Q: The target is the putative lichenan-specific phosphotransferase enzyme IIA component from Aerococcus christensenii.

Target sequence: MEEELLSTIMTIIMKSGQAKDACYRALQAAKKGEETATLLQEATDFMNEAHQAQTTLMSQEASGVEFKLSLLVVHAQDHLMTTLTYMDLVKELIALYEQGQIKRD

Starting antibody Fv, numbered sequentially along each chain: VH: EVQLVESGGGLVQPGRSLRLSCTTSGFPRNDPFSSWFRQAPGKGLEWVGFIFILGDISTAEYAAFVKGRFTISRDDSRSIAYLQMTSLKPEDTAVYYCSRVSFSASGIEYWGQGTLVTVSS VL: DILMTQTPLSLSVTPGQPASISCKSSQSLRLTDKILLLYWYLQKPGQSPQLLIYEASRRASGVPERFSGSGSGTDFTLKIRRVEAEDVGVYYCMQSLRIPYTFGQGTKVEIK

Modelled complex:
């Protein structure tokens, strides 16, 4: 249980990064007038996996975390939260492209 | 295009030191992992260690048989990862591979071509 | 350390026929309900390893659909639906749930 803490932290960070990447690709598709829904669903799926790893992390923290691992936990939460904010912003940007309020090309 | 190239291998006497380099290009600046693996001639793959970098924090983990002798570091300003090897033993003879994982590529790991380290008297 | 055991260690296959490789871990590799930290690599002759399958069942980018992975907890399988000449090499499973990361012994796949 305690020995899995680093893998859980790393999984939160990796899944958050994959969600951000899929969302970035959806934005690039919107800039070209291409379909975005599949990429946005992919981002949501990765984010759900990050949340599952976050839930696992919370149950593991009661087992005593070294100072350095506690800072890694803070950074993992930052990656999760900043990715959520990024996804919200990208969705608004996609809406502007689809409404024709931002010039494509 | 992402490329990883290992260098610095060669023949070295037991007890000596050697630094391997892994030069990367085309890789996103904020990927957190640089890993090293090795493969003794005719044998299977073996994990050596990794460095995990997140903002101002880095942490490194090593296999037991190299801990205390090998150090992994990364210089992101030069796009180079290093494996510093000290107190080398004949058992360290292997092809050494660097590897990185990209956030931007679902299911893509990048591996270099490998560099041979031979530890022999 | 998590021990990874592959069977068989060698496999000779007629082109176009299926192949199946087993990997068993000494401990569960499950991180979450949906995430198993088990990976499959192929090392073709004279080449560096390449990732085939991550998280037990997800194909890496560019990997043909004839490769599939499955498993639960401690028992994992890599299947090649129709083996082709380019599939020759040594296949490894690896786990990343716990340090140190550990590999199976490898399964050498040859064409008859």
């Amino acid at each position: 249980m305690e020995e899995e803490l680093l893998s859980t932290i790393m999984t939160i960070i990796m899944k958050s990064g994959q969600a951000k990447d899929a969302c970035y690709r959806a934005l690039q598709a919107a800039k070209k007038g291409e379909e975005t829904a599949t990429l946005l669903q992919e981002a949501t799926d990765f984010m759900n996996e990050a949340h599952q790893a976050q839930t696992t992390l919370m149950s593991q923290e009661a087992s005593g975390v070294e100072f350095k691992l506690s800072l890694l936990v803070v950074h993992a939460q930052d990656h999760l939260m900043t990715t959520l904010t990024y996804m919200d912003l990208v969705k608004e940007l996609i809406a502007l492209y689809e409404q024709g309020q931002i010039k494509r090309d | 295009e992402v490329q990883l190239v290992e260098s610095g291998g060669g023949l070295v006497q037991p007890g000596r030191s050697l630094r391997l380099s892994c030069t990367t290009s085309g890789f996103p600046r904020n990927d957190p992992f640089s890993s090293w693996f090795r493969q003794a001639p005719g044998k299977g793959l073996e994990w050596v260690g990794f460095i995990f970098i997140l903002g101002d924090i880095s942490t490194a983990e090593y296999a037991a048989f190299v801990k205390g002798r090998f150090t992994i570091s990364r210089d992101d300003s030069r796009s180079i990862a290093y494996l510093q090897m000290t107190s080398l033993k004949p058992e360290d003879t292997a092809v050494y591979y660097c590897s990185r994982v990209s956030f931007s590529a679902s299911g893509i790991e990048y591996w270099g071509q490998g560099t041979l380290v031979t530890v022999s008297s | 350390d998590i021990l990874m055991t592959q069977t068989p260690l060698s496999l000779s296959v007629t082109p176009g026929q299926p192949a199946s490789i087993s990997c068993k871990s000494s401990q569960s590799l499950r991180l979450t309900d949906k995430i198993l930290l088990l990976y499959w690599y192929l090392q073709k002759p004279g080449q560096s390893p390449q990732l085939l399958i991550y998280e037990a069942s997800r194909r890496a980018s560019g990997v043909p659909e004839r490769f599939s992975g499955s498993g639960s907890g401690t028992d994992f399988t890599l299947k090649i639906r129709r083996v082709e000449a380019e599939d020759v090499g040594v296949y490894y499973c690896m786990q990343s749930l716990r340090i140190p990361y550990t590999f199976g012994q490898g399964t050498k796949v040859e064409i008859k």

A: All structures and outcomes here are computed predictions, not laboratory measurements.

Q: For the first round, tell me whether heavy-chain S104->A affects how the binder binds the target.

A: It doesn't appear to in the predictions, so the starting design remains the parent sequence. This CDR-H3 serine only grazes target D21, as does alanine, suggesting that the hydroxyl contributes little.

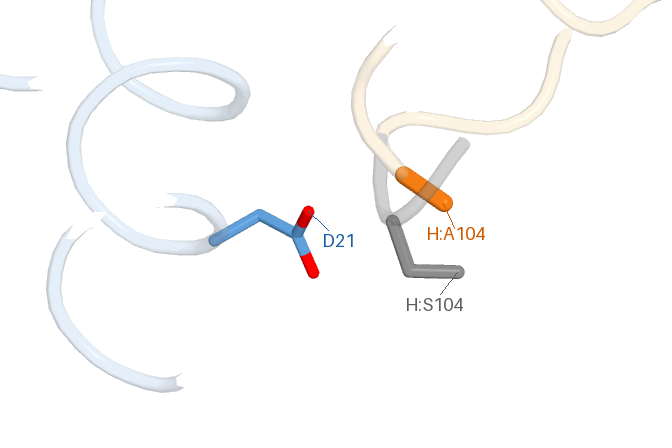
Heavy-chain S104->A near target D21, with the old side chain gray, the new one orange and target residues blue. Each close-up shows one of several predicted models, with close polar atoms joined by dashes; the description keeps to bonds found in a majority of the models.

Q: How would heavy-chain I57->V and F103->Y, with light-chain L31->Y, change engagement with the target?

A: They weaken predicted engagement and are dropped. In CDR-H2, the shorter valine trades target H75 for K68. In CDR-H3, Y103 keeps target M14 but loses I13 and G17. CDR-L1's Y31 gains a hydrogen bond to target T8, while light-chain S96 and L97 lose their backbone bonds to target S7. Any of the three changes could be responsible.

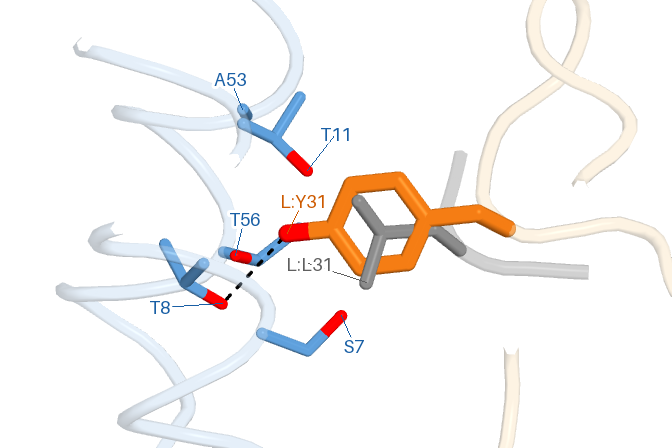
Light-chain L31->Y with target S7, T8, T11, A53 and T56.

Q: What do heavy-chain F33->Y and S58->T, with light-chain L31->K, do to binding?

A: Nothing notable; predicted binding holds steady, and the parent sequence stays. CDR-H1's Y33 keeps target M10 but loses M14, while T58 gains a backbone hydrogen bond to target K68. K31 gives up target T11 and hydrogen-bonds to T8. Gains and losses may cancel.

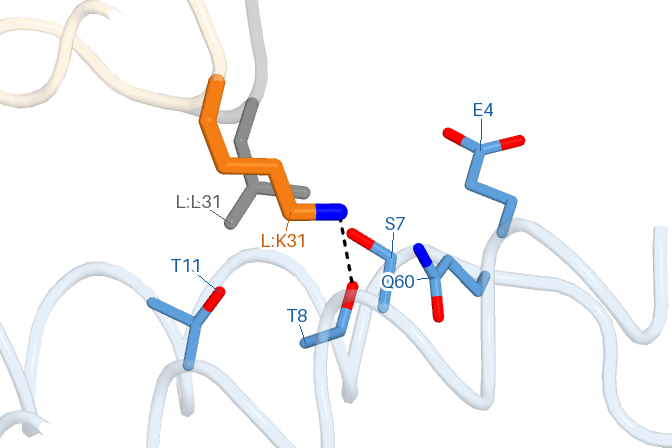
Light-chain L31->K with target E4, S7, T8, T11 and Q60.

Q: Tell me whether light-chain L31->R alone affects binding.

A: It seems to: predicted binding weakens, so leucine stays. Leucine rests against target T8 and T11, whereas arginine hydrogen-bonds to S7 and T11. However, neighboring light-chain T32 leaves target Q52 and A53 for E4, and heavy-chain E61 loses target L6. The new bonds may not repay that rearrangement.

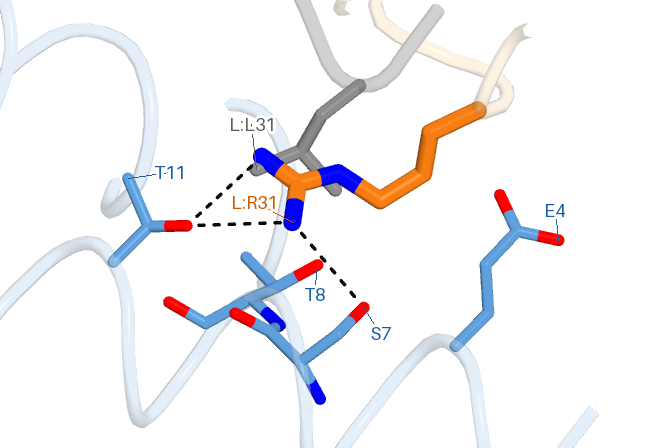
Light-chain L31->R with target E4, S7, T8 and T11.

Q: How would light-chain K34->S, R58->K and S96->T change engagement?

A: They strengthen predicted engagement, and this becomes the parent sequence. In CDR-L1, K34 hardly reaches target Q52, but the small serine hydrogen-bonds to it through both backbone and side chain. Light-chain T32 also bonds to Q52, and heavy-chain S106 meets target F46. CDR-L2's K58 preserves the salt bridge to target E49, and CDR-L3's T96 the backbone bond to target S7. The Q52 bonds are a plausible explanation, though no change is isolated.

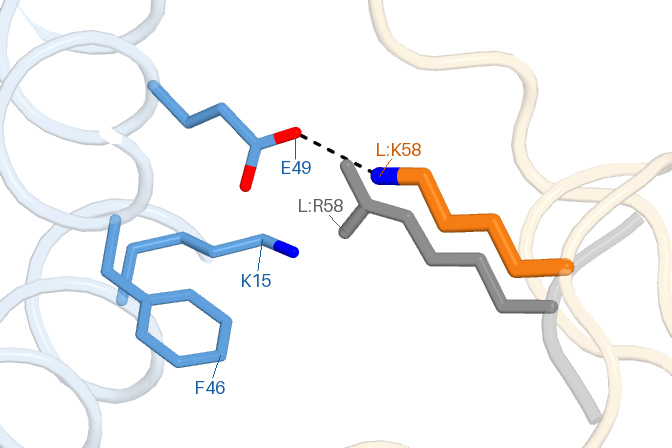
Light-chain R58->K with target K15, F46 and E49.

Q: What do heavy-chain L54->M, S58->D and A105->T do to binding?

A: They weaken predicted binding and are discarded. In CDR-H2, methionine keeps target I13 and H75 while exchanging L72 for H79. D58 loses the backbone bond that serine makes to target K68 in this parent sequence, and T105 only brushes target Q18. The contact with target F46 and one bond to Q52 also disappear, so the cost may be spread out.

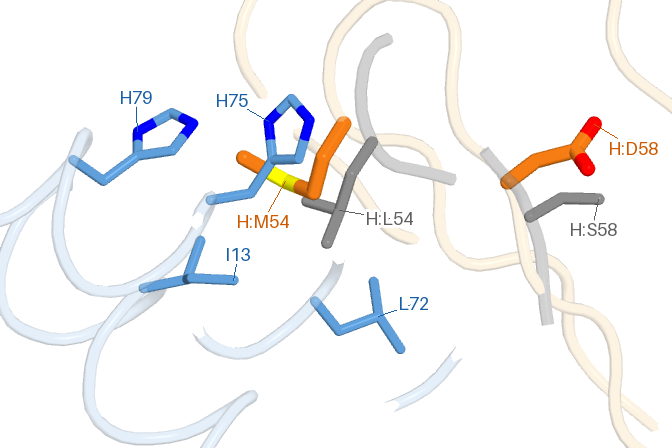
Heavy-chain L54->M and S58->D with target I13, L72, H75 and H79.

Q: Tell me whether heavy-chain L54->H and S106->P, with light-chain L36->T, affect binding.

A: They seem to: predicted binding improves, and all three enter the parent sequence. Like methionine, H54 lies against target I13, H75 and H79, but it adds backbone and side-chain hydrogen bonds to H75. A polar ring may suit this partly polar patch. P106 adds target Q18 to its F46 contact and may stiffen CDR-H3. Light-chain position 36 makes no lasting contact either way. The credit belongs to the set.

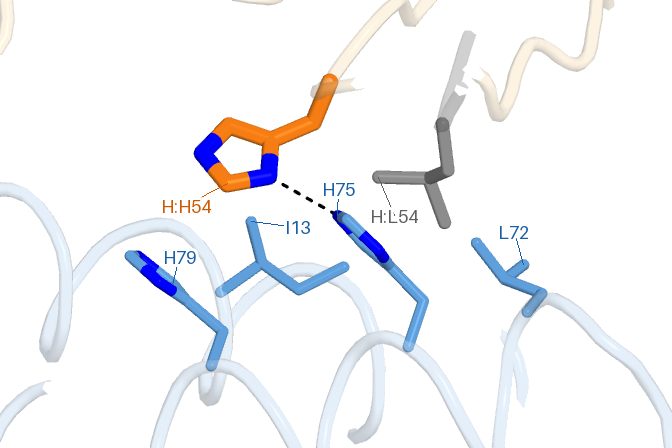
Heavy-chain L54->H with target I13, L72, H75 and H79.

Q: How would heavy-chain P32->V, I57->V and S104->D change engagement?

A: They weaken predicted engagement, so the parent sequence stands. In CDR-H1, V32 loses proline's contact with target M14, and V57 loses target H75. D104 puts a negative charge near target D21, which probably repels it. Heavy-chain F33 and F52 also slip off target M14, and F50 off M10, thinning the hydrophobic core.

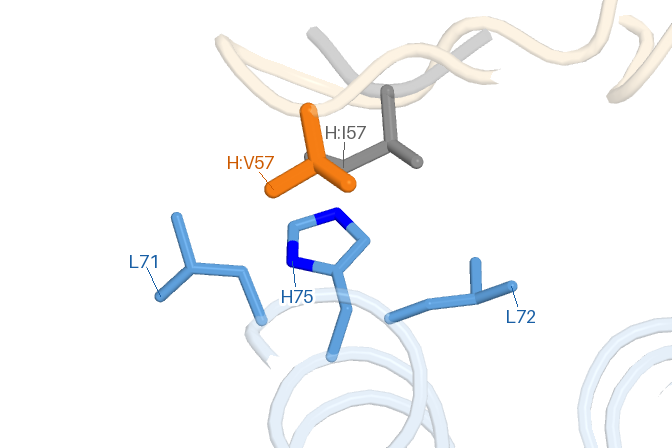
Heavy-chain I57->V with target L71, L72 and H75.

Q: What do heavy-chain F33->I and F103->D, with light-chain R98->N, do to binding?

A: They weaken predicted binding drastically and are rejected. The complex cannot be modelled reliably, so only the old contacts offer clues. F33 covers target M10 and M14, F103 covers M14 and G17, and CDR-L3's R98 forms salt bridges with target E3 and E4. Removing two aromatic rings and a charge partner together plausibly takes away too much.

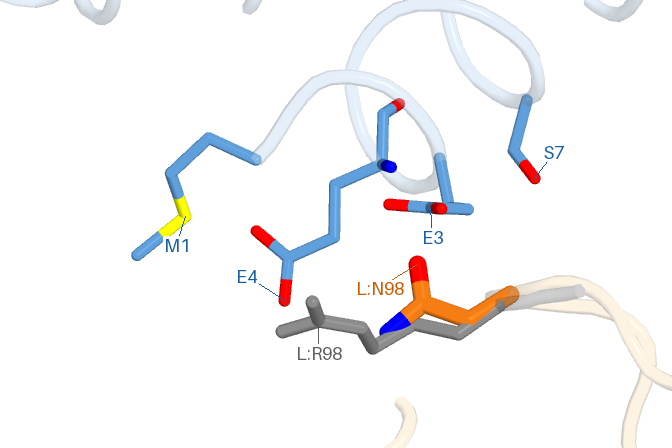
Light-chain R98->N laid onto the earlier design's pose, with target M1, E3, E4 and S7.

Q: Tell me whether heavy-chain S104->V affects binding.

A: It doesn't appear to in the predictions, and serine stays. Valine sits more closely against target D21, and heavy-chain F103 gains target I13 while F52 loses M14. As with alanine, a small uncharged replacement seems tolerated without helping.

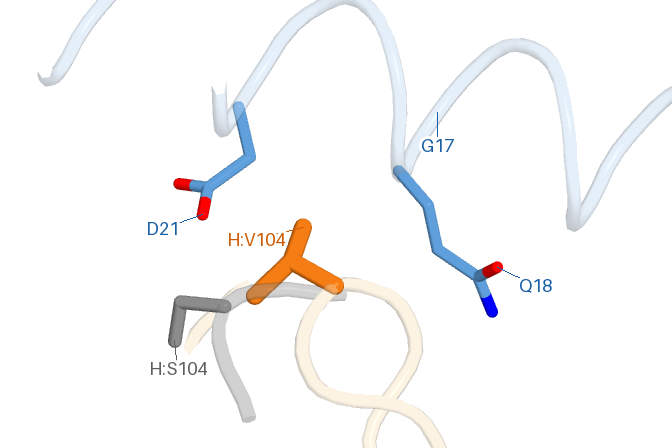
Heavy-chain S104->V with target G17, Q18 and D21.

Q: How would heavy-chain I53->S, I57->V and F103->P change engagement?

A: They weaken predicted engagement and are not kept. Position 53 has no stable target contact before or after. V57 this time loses target L71. P103 merely skims target M14 and Q18, where phenylalanine covers M14 and G17. Glycine leaves an open spot on a helix, which a broad ring probably fills better.

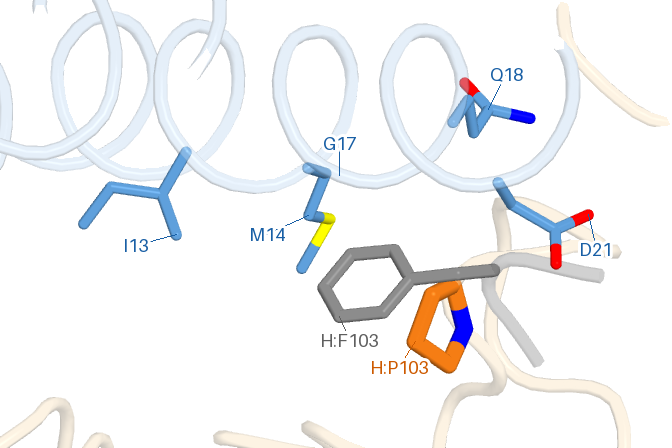
Heavy-chain F103->P with target I13, M14, G17, Q18 and D21.

Q: What do light-chain L31->V, D33->N and L97->R do to binding?

A: Nothing notable; predicted binding is about level, and the parent sequence is retained. V31 keeps target T8 and a backbone bond to T56, but loses T11, which light-chain I35 picks up. N33 loses a marginal contact with target Q52. R97 adds hydrogen bonds to target S7 and the E4 backbone, perhaps offset by light-chain S34 losing its backbone bond to Q52.

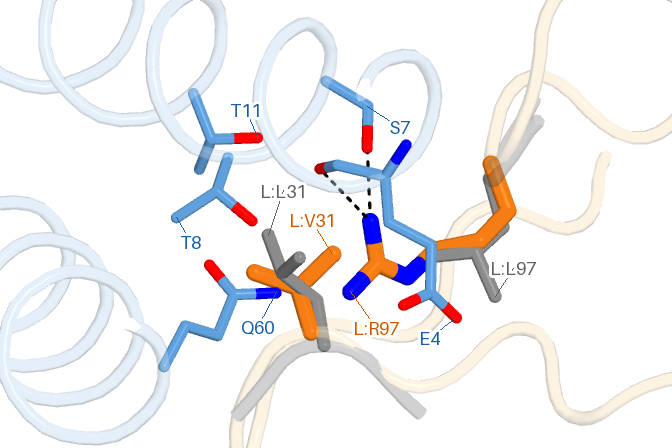
Light-chain L97->R and L31->V with target E4, S7, T8, T11 and Q60.

Q: Tell me whether heavy-chain F103->P, with light-chain S34->T and I99->L, affects binding.

A: It seems to: predicted binding weakens, and the set is dropped. Proline again makes only glancing contact, and heavy-chain F33 and F52 both lose target M14. T34 keeps the side-chain bond to target Q52 but not the backbone one, while CDR-L3 position 99 remains peripheral. Two setbacks with P103 cast suspicion on it, although it never appears alone.

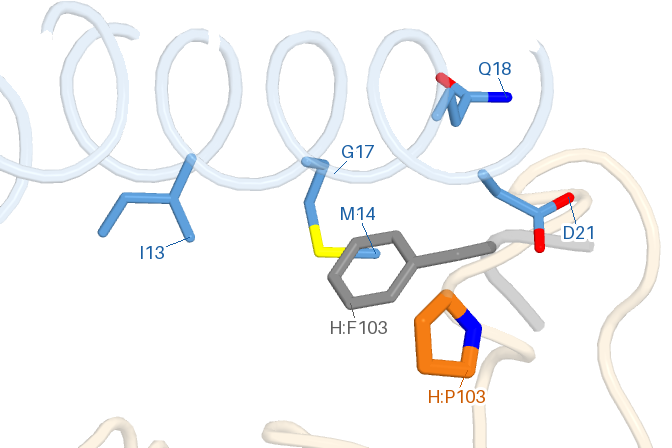
Heavy-chain F103->P with target I13, M14, G17, Q18 and D21.

Q: How would heavy-chain G55->D change engagement?

A: It strengthens predicted engagement and joins the parent sequence. This CDR-H2 glycine scarcely touches target H75, whereas aspartate rests against it. A carboxylate may suit a histidine neighbor, though no salt bridge is modelled. Heavy-chain H54 loses its backbone bond to H75, and light-chain R98 its packing against target E4, so the contacts only partly explain the gain.

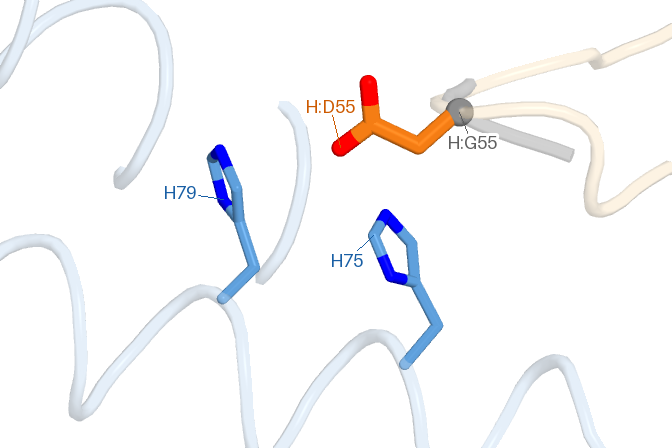
Heavy-chain G55->D with target H75 and H79.

Q: What does heavy-chain I57->N do to binding?

A: It weakens predicted binding, so isoleucine stays. Isoleucine nestles against target L71, L72 and H75, while asparagine holds no lasting contact. Heavy-chain H54 also loses target I13 and its hydrogen bond to H75. This leucine-rich patch apparently needs a sizable hydrophobic partner, which fits the setbacks in all three rounds containing V57.

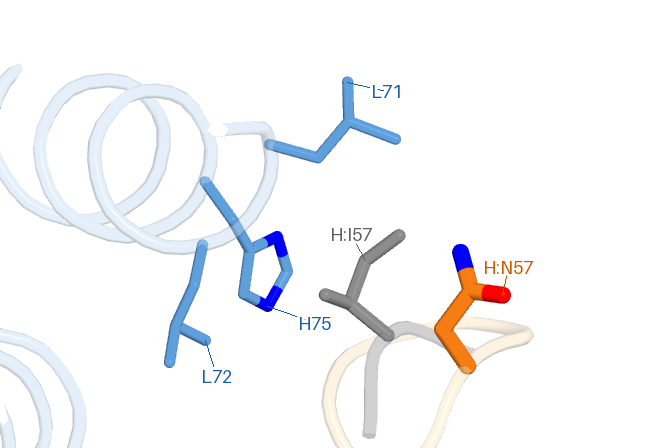
Heavy-chain I57->N with target L71, L72 and H75.

Q: Which design comes out best overall?

A: The current parent sequence, carrying heavy-chain L54->H, G55->D and S106->P, and light-chain K34->S, L36->T, R58->K and S96->T. It is predicted to bind far better than the start, with a confidently modelled interface.

Final sequence: VH: EVQLVESGGGLVQPGRSLRLSCTTSGFPRNDPFSSWFRQAPGKGLEWVGFIFIHDDISTAEYAAFVKGRFTISRDDSRSIAYLQMTSLKPEDTAVYYCSRVSFSAPGIEYWGQGTLVTVSS VL: DILMTQTPLSLSVTPGQPASISCKSSQSLRLTDSITLLYWYLQKPGQSPQLLIYEASKRASGVPERFSGSGSGTDFTLKIRRVEAEDVGVYYCMQTLRIPYTFGQGTKVEIK

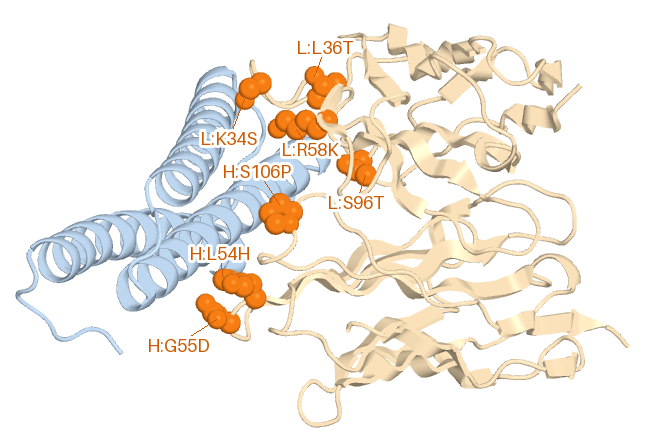
The whole final complex, with the target pale blue, the binder pale orange and side chains that differ from the start as orange spheres.

Q: What does this target want from a binder?

A: The predictions favor hydrophobic cover for its helical face: heavy-chain aromatics at 33, 50, 52 and 103 over target M10, I13, M14 and G17, and isoleucine at 57 against target L71 and L72. Around target H75 they favor heavy-chain D55 and, as parts of one successful set, H54 there and P106 beside target Q18 and F46.

The favored light chain is more polar: small S34 and T32 bonding to target Q52, backbone bonds from positions 96 and 97 to target S7, and charge pairs joining E55 to target K15, K58 to target E49 and R98 to target E3.

The predictions argue against asparagine at heavy-chain 57 and arginine at light-chain 31. Less certainly, because these come from grouped changes, they discourage valine at heavy-chain 57, replacing heavy-chain F103, and placing an acid beside target D21. Extra hydrogen bonds seem to offer little when existing contacts are lost in exchange.